The target is a bacterial Rrf2 family transcriptional regulator.

Target sequence: MPMHMITEAVNLGIHAMLVLTANPDRRLSTSNIAERLRVSPSHLAKVMQKLARARLVYSMRGTTGGFLLAHPPDEISIARILDAVDPEVRFDSCMLHLPRCKKGHCPVSDLHDSIHKLVRERFEKLTLMDFSENMDELKMPENG

Starting nanobody, numbered sequentially along the chain: EVQLVESGGGLVQAGGSLRLSCVASGIDISDDFLAWYRQPPGNERDWVATILPVGTYSADSVKGRFTVSRDNAKNTLYLQMNSLEPEDTATYYCWDDENDIWGQGTLVTVSS

Modelled complex:
């Protein structure tokens, strides 16, 4: 079953941050990252703005422009990315969406809350560095 | 109340060195995104160097000659400028990107 806390925007934010992590010495434009990820530059631009507002990336000004990772990768948790991209994300308290269920007495609600807590705790401990085994796939080619 | 004050500018001969300081008051700049810019006479401000929690970056024109650093105990940003050239003549400004605050600037004049 799909997890409701990993939206398309959050997934895109995580992958954009991984592209930056894999290319620490290069300033990458929205277009560079979008091409690498095979996504819409306009959708990515909205996500990059949220990451910059959260100070997870530094947005360079000037003709060359581009983005840089602002903090060491082992200090950037997946939870920080989630909070930056979708700070209003909420998990439904009732998976059955029944209007008369009593919260706190429903076994499904208790399970739901436990899953959300576990997922949140794991995202607080997972960092960009934990994905390092696949970074070669995200490196940008050298221009020749 | 919150301000950045640059110092350390002056007249220096080509090939010389200067160290600029930017002292912050009213804010803690320890983890801020900080930068040096310069404005040559009659021209626009140009980016010189940036310091981030991850590391430092410099414009190609100053790479290898200028070094940005910070001293958290003194709440101060530095720019060490070596091998100065007449083209480095400018007013140098520090900038706190996170708070969007500029200093007043310090003039560096490099004579041939």
């Amino acid at each position: 079953m799909p997890m409701h806390m990993i939206t398309e925007a959050v997934n895109l934010g995580i992958h954009a941050m991984l592209v930056l992590t894999a290319n620490p010495d290069r300033r990458l434009s929205t277009s560079n990252i979008a091409e690498r990820l095979r996504v819409s530059p306009s959708h990515l631009a909205k996500v990059m703005q949220k990451l910059a507002r959260a100070r997870l990336v530094y947005s360079m000004r000037g003709t060359t422009g581009g983005f840089l990772l602002a903090h060491p990768p082992d200090e950037i948790s997946i939870a920080r990315i989630l909070d930056a991209v979708d700070p209003e994300v909420r998990f439904d308290s009732c998976m059955l969406h029944l209007p008369r269920c009593k919260k706190g007495h429903c076994p499904v609600s208790d399970l739901h809350d436990s899953i959300h807590k576990l997922v949140r705790e794991r995202f607080e401990k997972l960092t960009l560095m934990d994905f390092s085994e696949n970074m070669d796939e995200l490196k940008m080619p050298e221009n020749g | 109340e919150v301000q950045l004050v640059e110092s350390g500018g002056g007249l220096v001969q080509a090939g010389g060195s200067l160290r600029l300081s930017c002292v912050a008051s009213g804010i803690d700049i320890s983890d801020d995104f900080l930068a040096w810019y310069r404005q040559p006479p009659g021209n626009e401000r140009d980016w010189v160097a940036t310091i981030l929690p991850v590391g430092t970056y410099s414009a190609d024109s100053v790479k290898g000659r200028f070094t940005v650093s910070r001293d958290n105990a003194k709440n101060t940003l530095y720019l060490q400028m070596n091998s100065l050239e007449p083209e480095d003549t400018a007013t140098y400004y520090c900038w706190d990107d996170e708070n969007d605050i500029w200093g007043q600037g310090t003039l560096v004049t490099v004579s041939s």

All structures and outcomes here are computed predictions, and none has been confirmed by experiment.

## Position 50

What does T50->I do in the nanobody's CDR2? It is predicted to improve binding, and this becomes the working design. Isoleucine keeps threonine's contact with target Y58 and also reaches M60, plausibly a better match for these largely nonpolar neighbors. Nanobody Y37 also gains hydrogen bonds to target Y58 and the R61 backbone.

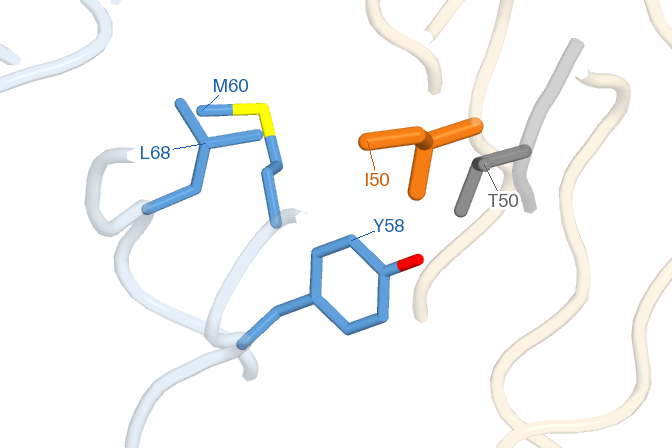
T50->I beside target Y58, M60 and L68, with the old side chain gray, the new one orange and target residues blue. The close-ups each come from a single predicted structure, whose polar contacts are dashed; only those that persist from model to model count as bonds in the text.

## Position 54

How does V54->S fare, further along CDR2? It comes out ahead in the prediction and is kept. Like valine, serine pairs backbone to backbone with target A70 and touches H71. It gives up target P72 but adds a hydrogen bond to the L69 backbone, which may explain the gain, even though nanobody Y37 loses its new contacts.

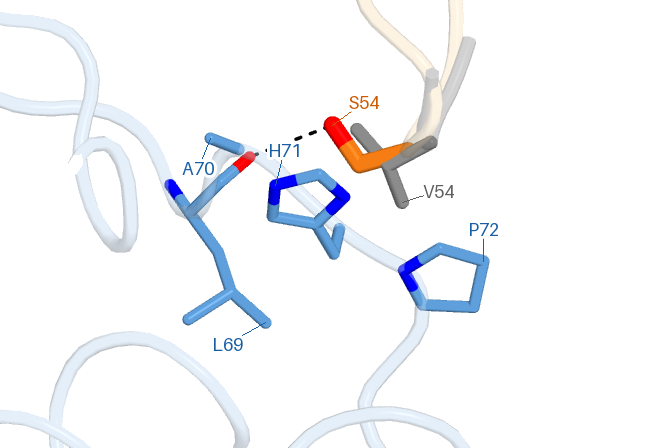
V54->S with target L69, A70, H71 and P72.

## Positions 33 and 98

What about F33->W in CDR1 together with E98->K in CDR3? Predicted affinity is higher, and both join the working design. Tryptophan covers target R55, Y58 and A70 as phenylalanine did, with a larger ring. E98 only grazed target R55, and lysine finds no lasting partner. Nanobody Y37 regains its hydrogen bonds while a few other contacts fade. Neither change can be credited alone.

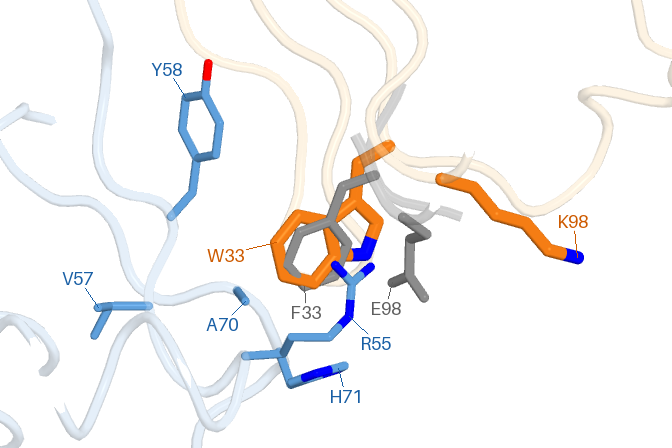
F33->W, made with E98->K, near target R55, Y58 and A70.

## Position 52

What happens with L52->V in CDR2? The design falls far behind in the prediction and is dropped. Leucine lay against target Y58 and L68, whereas with valine the nanobody cannot be placed reliably. The shorter side chain may fail to span that hydrophobic patch.

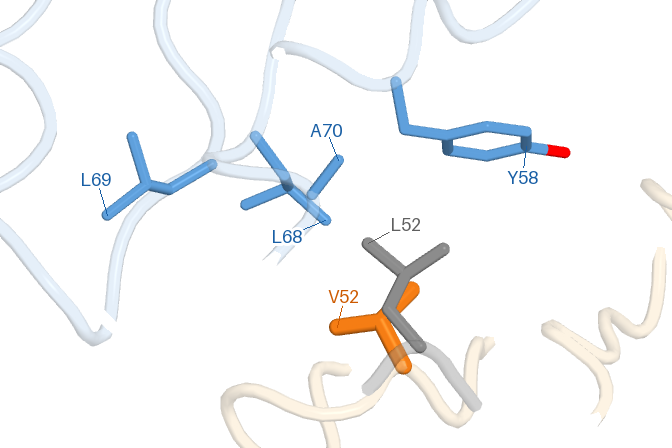
L52->V with target Y58, L68, L69 and A70.

## Positions 53 and 57

How do P53->M and Y57->L do together in CDR2? They are predicted to impair binding severely, so neither stays. Proline rested against target A70 and H71, and tyrosine against L68. The new complex is too uncertain to show whether losing the rigid proline or the aromatic ring matters more.

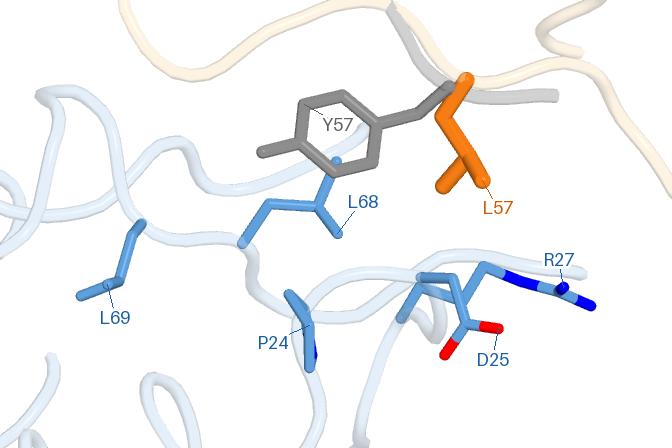
Y57->L near target D25, R27 and L68.

## Positions 52 and 97

And L52->W in CDR2 with D97->E in CDR3? Predicted affinity is much lower, and the working design stands. Leucine's fit against target Y58 and L68 and aspartate's salt bridge to R55 give way to an unresolved binding mode. Both replacements are larger and could crowd the interface, but their effects cannot be separated.

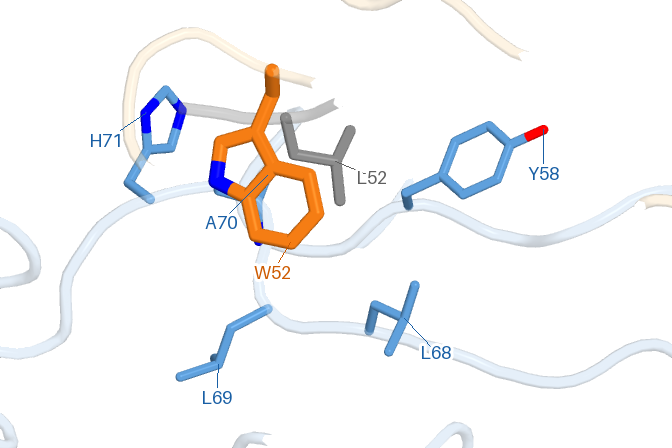
L52->W laid onto the earlier design's pose, near target Y58, L68 and A70.

## Positions 53 and 100

What comes of P53->L in CDR2 with D100->N in CDR3? The pair comes out behind in the prediction and is set aside. Leucine keeps proline's contact with target H71 and forms a backbone hydrogen bond with A70. Neutral asparagine loses aspartate's salt bridge to target R61, and the nanobody framework lets go of target T63 and T64. Either change could be responsible.

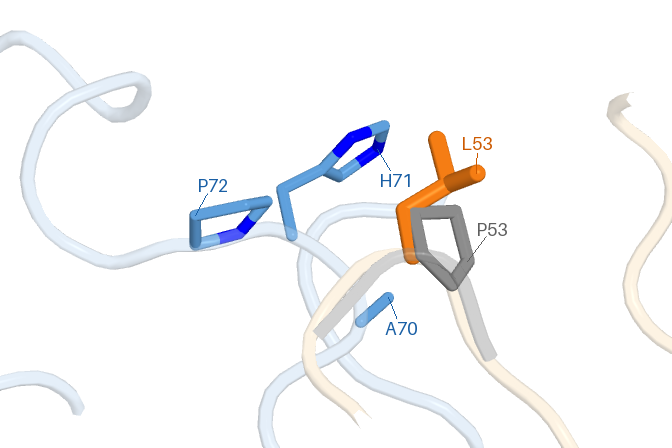
P53->L with target A70, H71 and P72.

## Position 52 again

What does L52->G do? It is predicted to impair binding heavily and is discarded. Glycine removes the side chain that met target Y58 and L68, and no dependable complex emerges. Lost hydrophobic contact and a looser loop are both plausible causes.

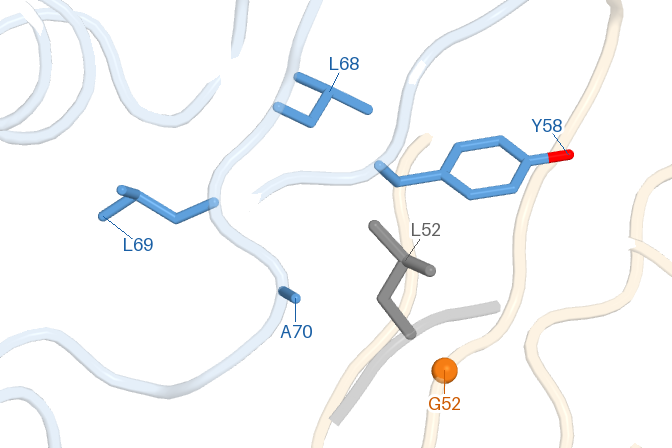
L52->G with target Y58, L68, L69 and A70.

## Position 95

How does W95->Y fare in CDR3? Predicted affinity is about the same, so the working design keeps W95. Tryptophan leaned on target Y58 and R61, which tyrosine only brushes. Those contacts may be worth little, or new ones, such as nanobody D97 against target Y58, may compensate.

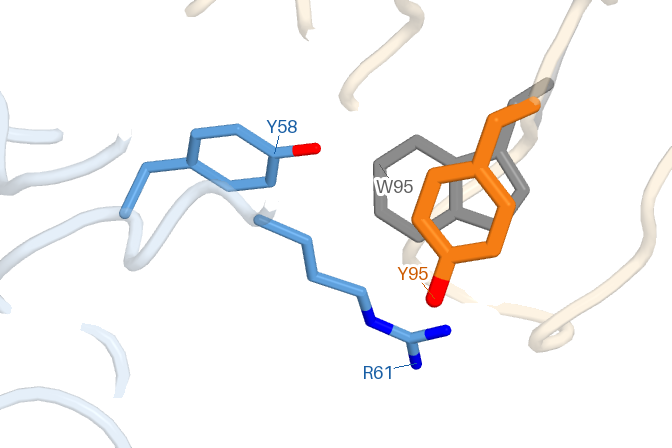
W95->Y with target Y58 and R61.

## Positions 57 and 95

What about Y57->F in CDR2 with W95->T in CDR3? This design comes out ahead in the prediction, and both changes carry forward. Phenylalanine meets target L68 as tyrosine did. Threonine gives up tryptophan's contacts with target Y58 and R61, while nanobody D97 settles against Y58. The contacts alone do not clearly explain the gain.

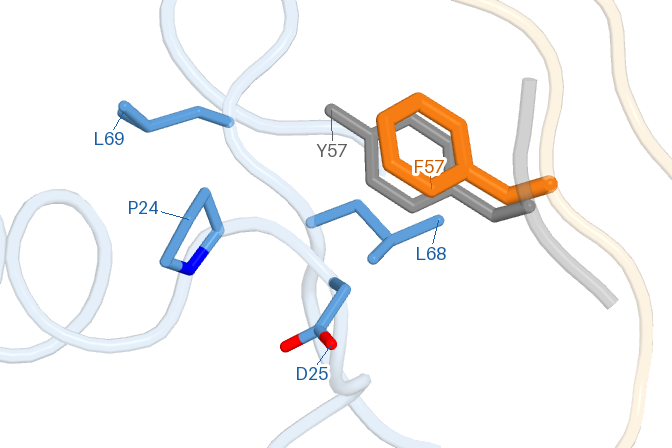
Y57->F with target P24, D25, L68 and L69.

## Position 97

What follows from D97->W in CDR3? Predicted affinity is far lower, so D97 stays. Tryptophan still touches target R55 and Y58 but cannot form aspartate's salt bridge with R55, and nanobody Y37 loses hold of target R61. Bulk seems a poor substitute for a short acidic side chain here.

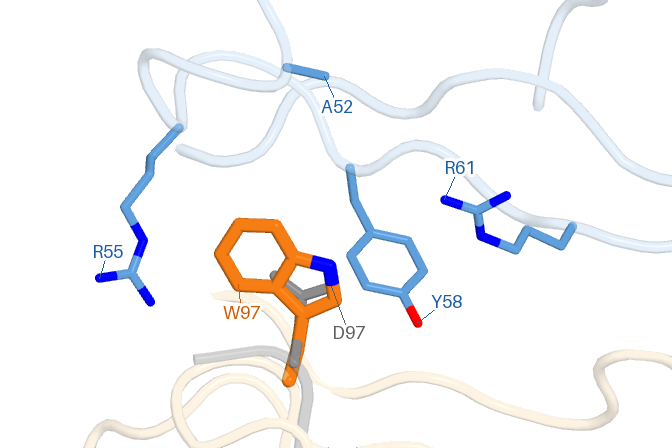
D97->W near target R55, Y58 and R61.

## Position 57

What if F57->Y restores the hydroxyl in CDR2? The prediction is essentially level, and the working design retains F57. Either ring sits against target L68, so the hydroxyl appears unimportant. That points to W95->T as the likelier source of the earlier gain.

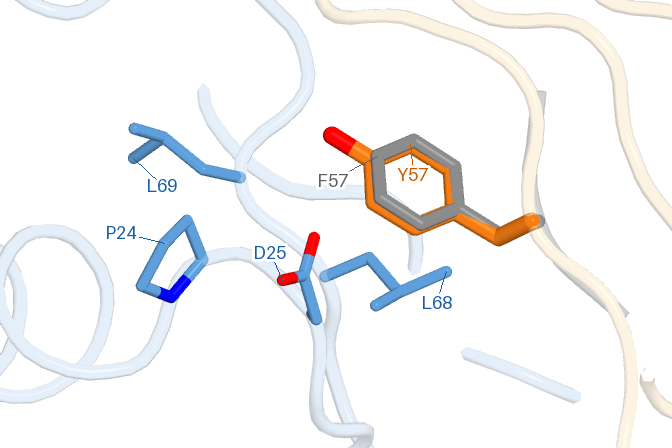
F57->Y with target P24, D25, L68 and L69.

## Positions 52 and 54

How do L52->T and S54->A fare in CDR2? They come out far behind in the prediction and are not kept. Threonine loses leucine's contacts with target Y58 and L68, only skimming L69 and A70. Alanine preserves the backbone pairing with A70 but lacks serine's hydroxyl bonds to the L69 and A70 backbone. Both losses could contribute.

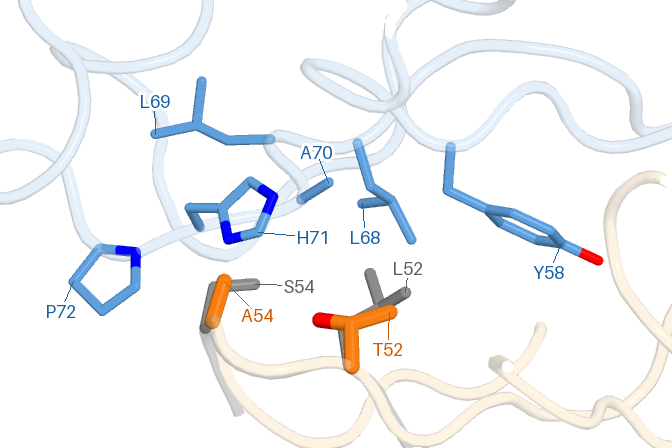
L52->T and S54->A near target Y58, L68, L69 and A70.

## Position 33

What does W33->E do in CDR1? It is predicted to impair binding greatly, so W33 remains. Tryptophan spread across target R55, V57, Y58 and A70, while glutamate makes only glancing contact with R55 and Y58. No salt bridge forms, and nanobody Y37 loses its hydrogen bond to target Y58. This spot appears to favor a broad ring over a negative charge.

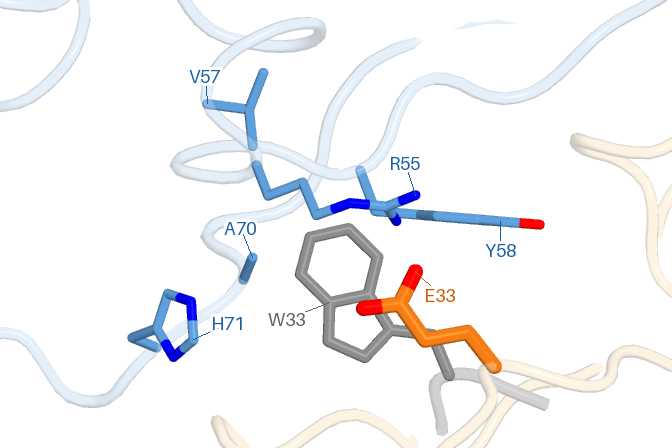
W33->E with target R55, V57, Y58 and A70.

## Positions 50 and 100

What about I50->V in CDR2 with D100->G in CDR3? Predicted affinity hardly moves, and the working design is unchanged. Valine touches target Y58 as isoleucine did, while glycine gives up aspartate's salt bridge to R61. That bridge looks dispensable, unless valine offsets its loss.

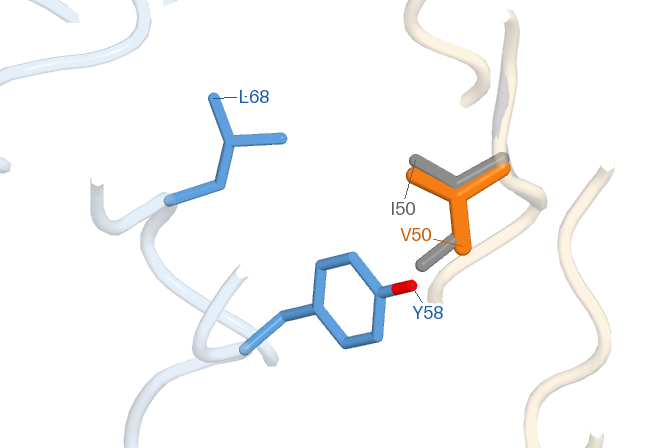
I50->V with target Y58 and L68.

## Positions 52 and 57

How do L52->V and F57->L do together in CDR2? The design lands far behind in the prediction and is dropped. Valine keeps target Y58 but loses L68. Leucine at 57 retains L68 and also meets target D25, R26 and R27, while nanobody D100 loses its salt bridge. L52->V was already very costly alone, so the role of F57->L is unclear.

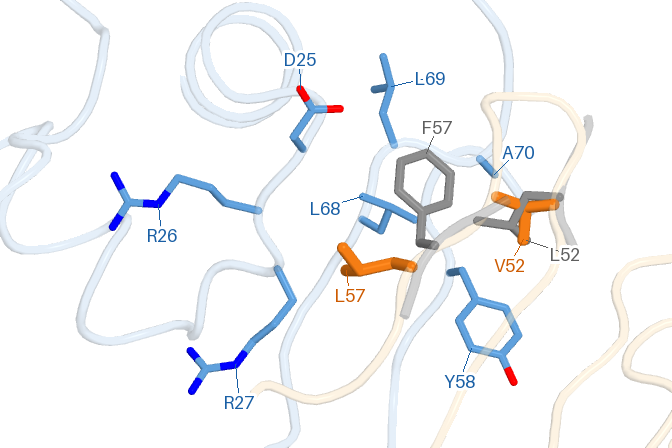
L52->V and F57->L near target D25, R27, Y58 and L68.

## What the target wants

The best design carries F33->W, T50->I, V54->S, Y57->F, W95->T and E98->K. It comes out far ahead of the start in the prediction, with a confidently modelled interface.

Its sequence: EVQLVESGGGLVQAGGSLRLSCVASGIDISDDWLAWYRQPPGNERDWVAIILPSGTFSADSVKGRFTVSRDNAKNTLYLQMNSLEPEDTATYYCTDDKNDIWGQGTLVTVSS

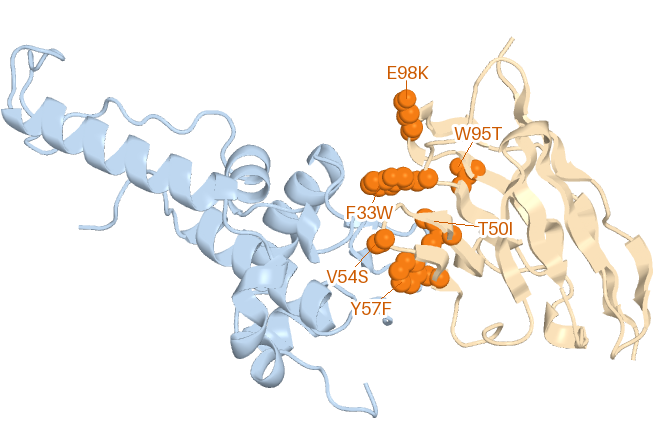
The final complex, with the target pale blue, the nanobody pale orange and side chains that differ from the start as orange spheres.

The predictions favor hydrophobic cover for target Y58, L68 and A70. On the nanobody, that means a broad aromatic at 33, isoleucine or valine at 50, phenylalanine or tyrosine at 57, and above all leucine at 52, where every design with a replacement falls far behind.

Around this patch, they favor serine at 54 to bond with the target's L69 and A70 backbone, and aspartate at 97 to pair with target R55. Proline at 53 is the safer choice, though it was never changed alone. Framework Y37, D46 and W47 also contact the target but remain untested.

Nanobody positions 95 and 100 look more forgiving, with small threonine apparently preferred at 95. The changes the predictions most clearly disfavor are shrinking L52, putting glutamate at 33 and trading D97's charge for a bulky ring.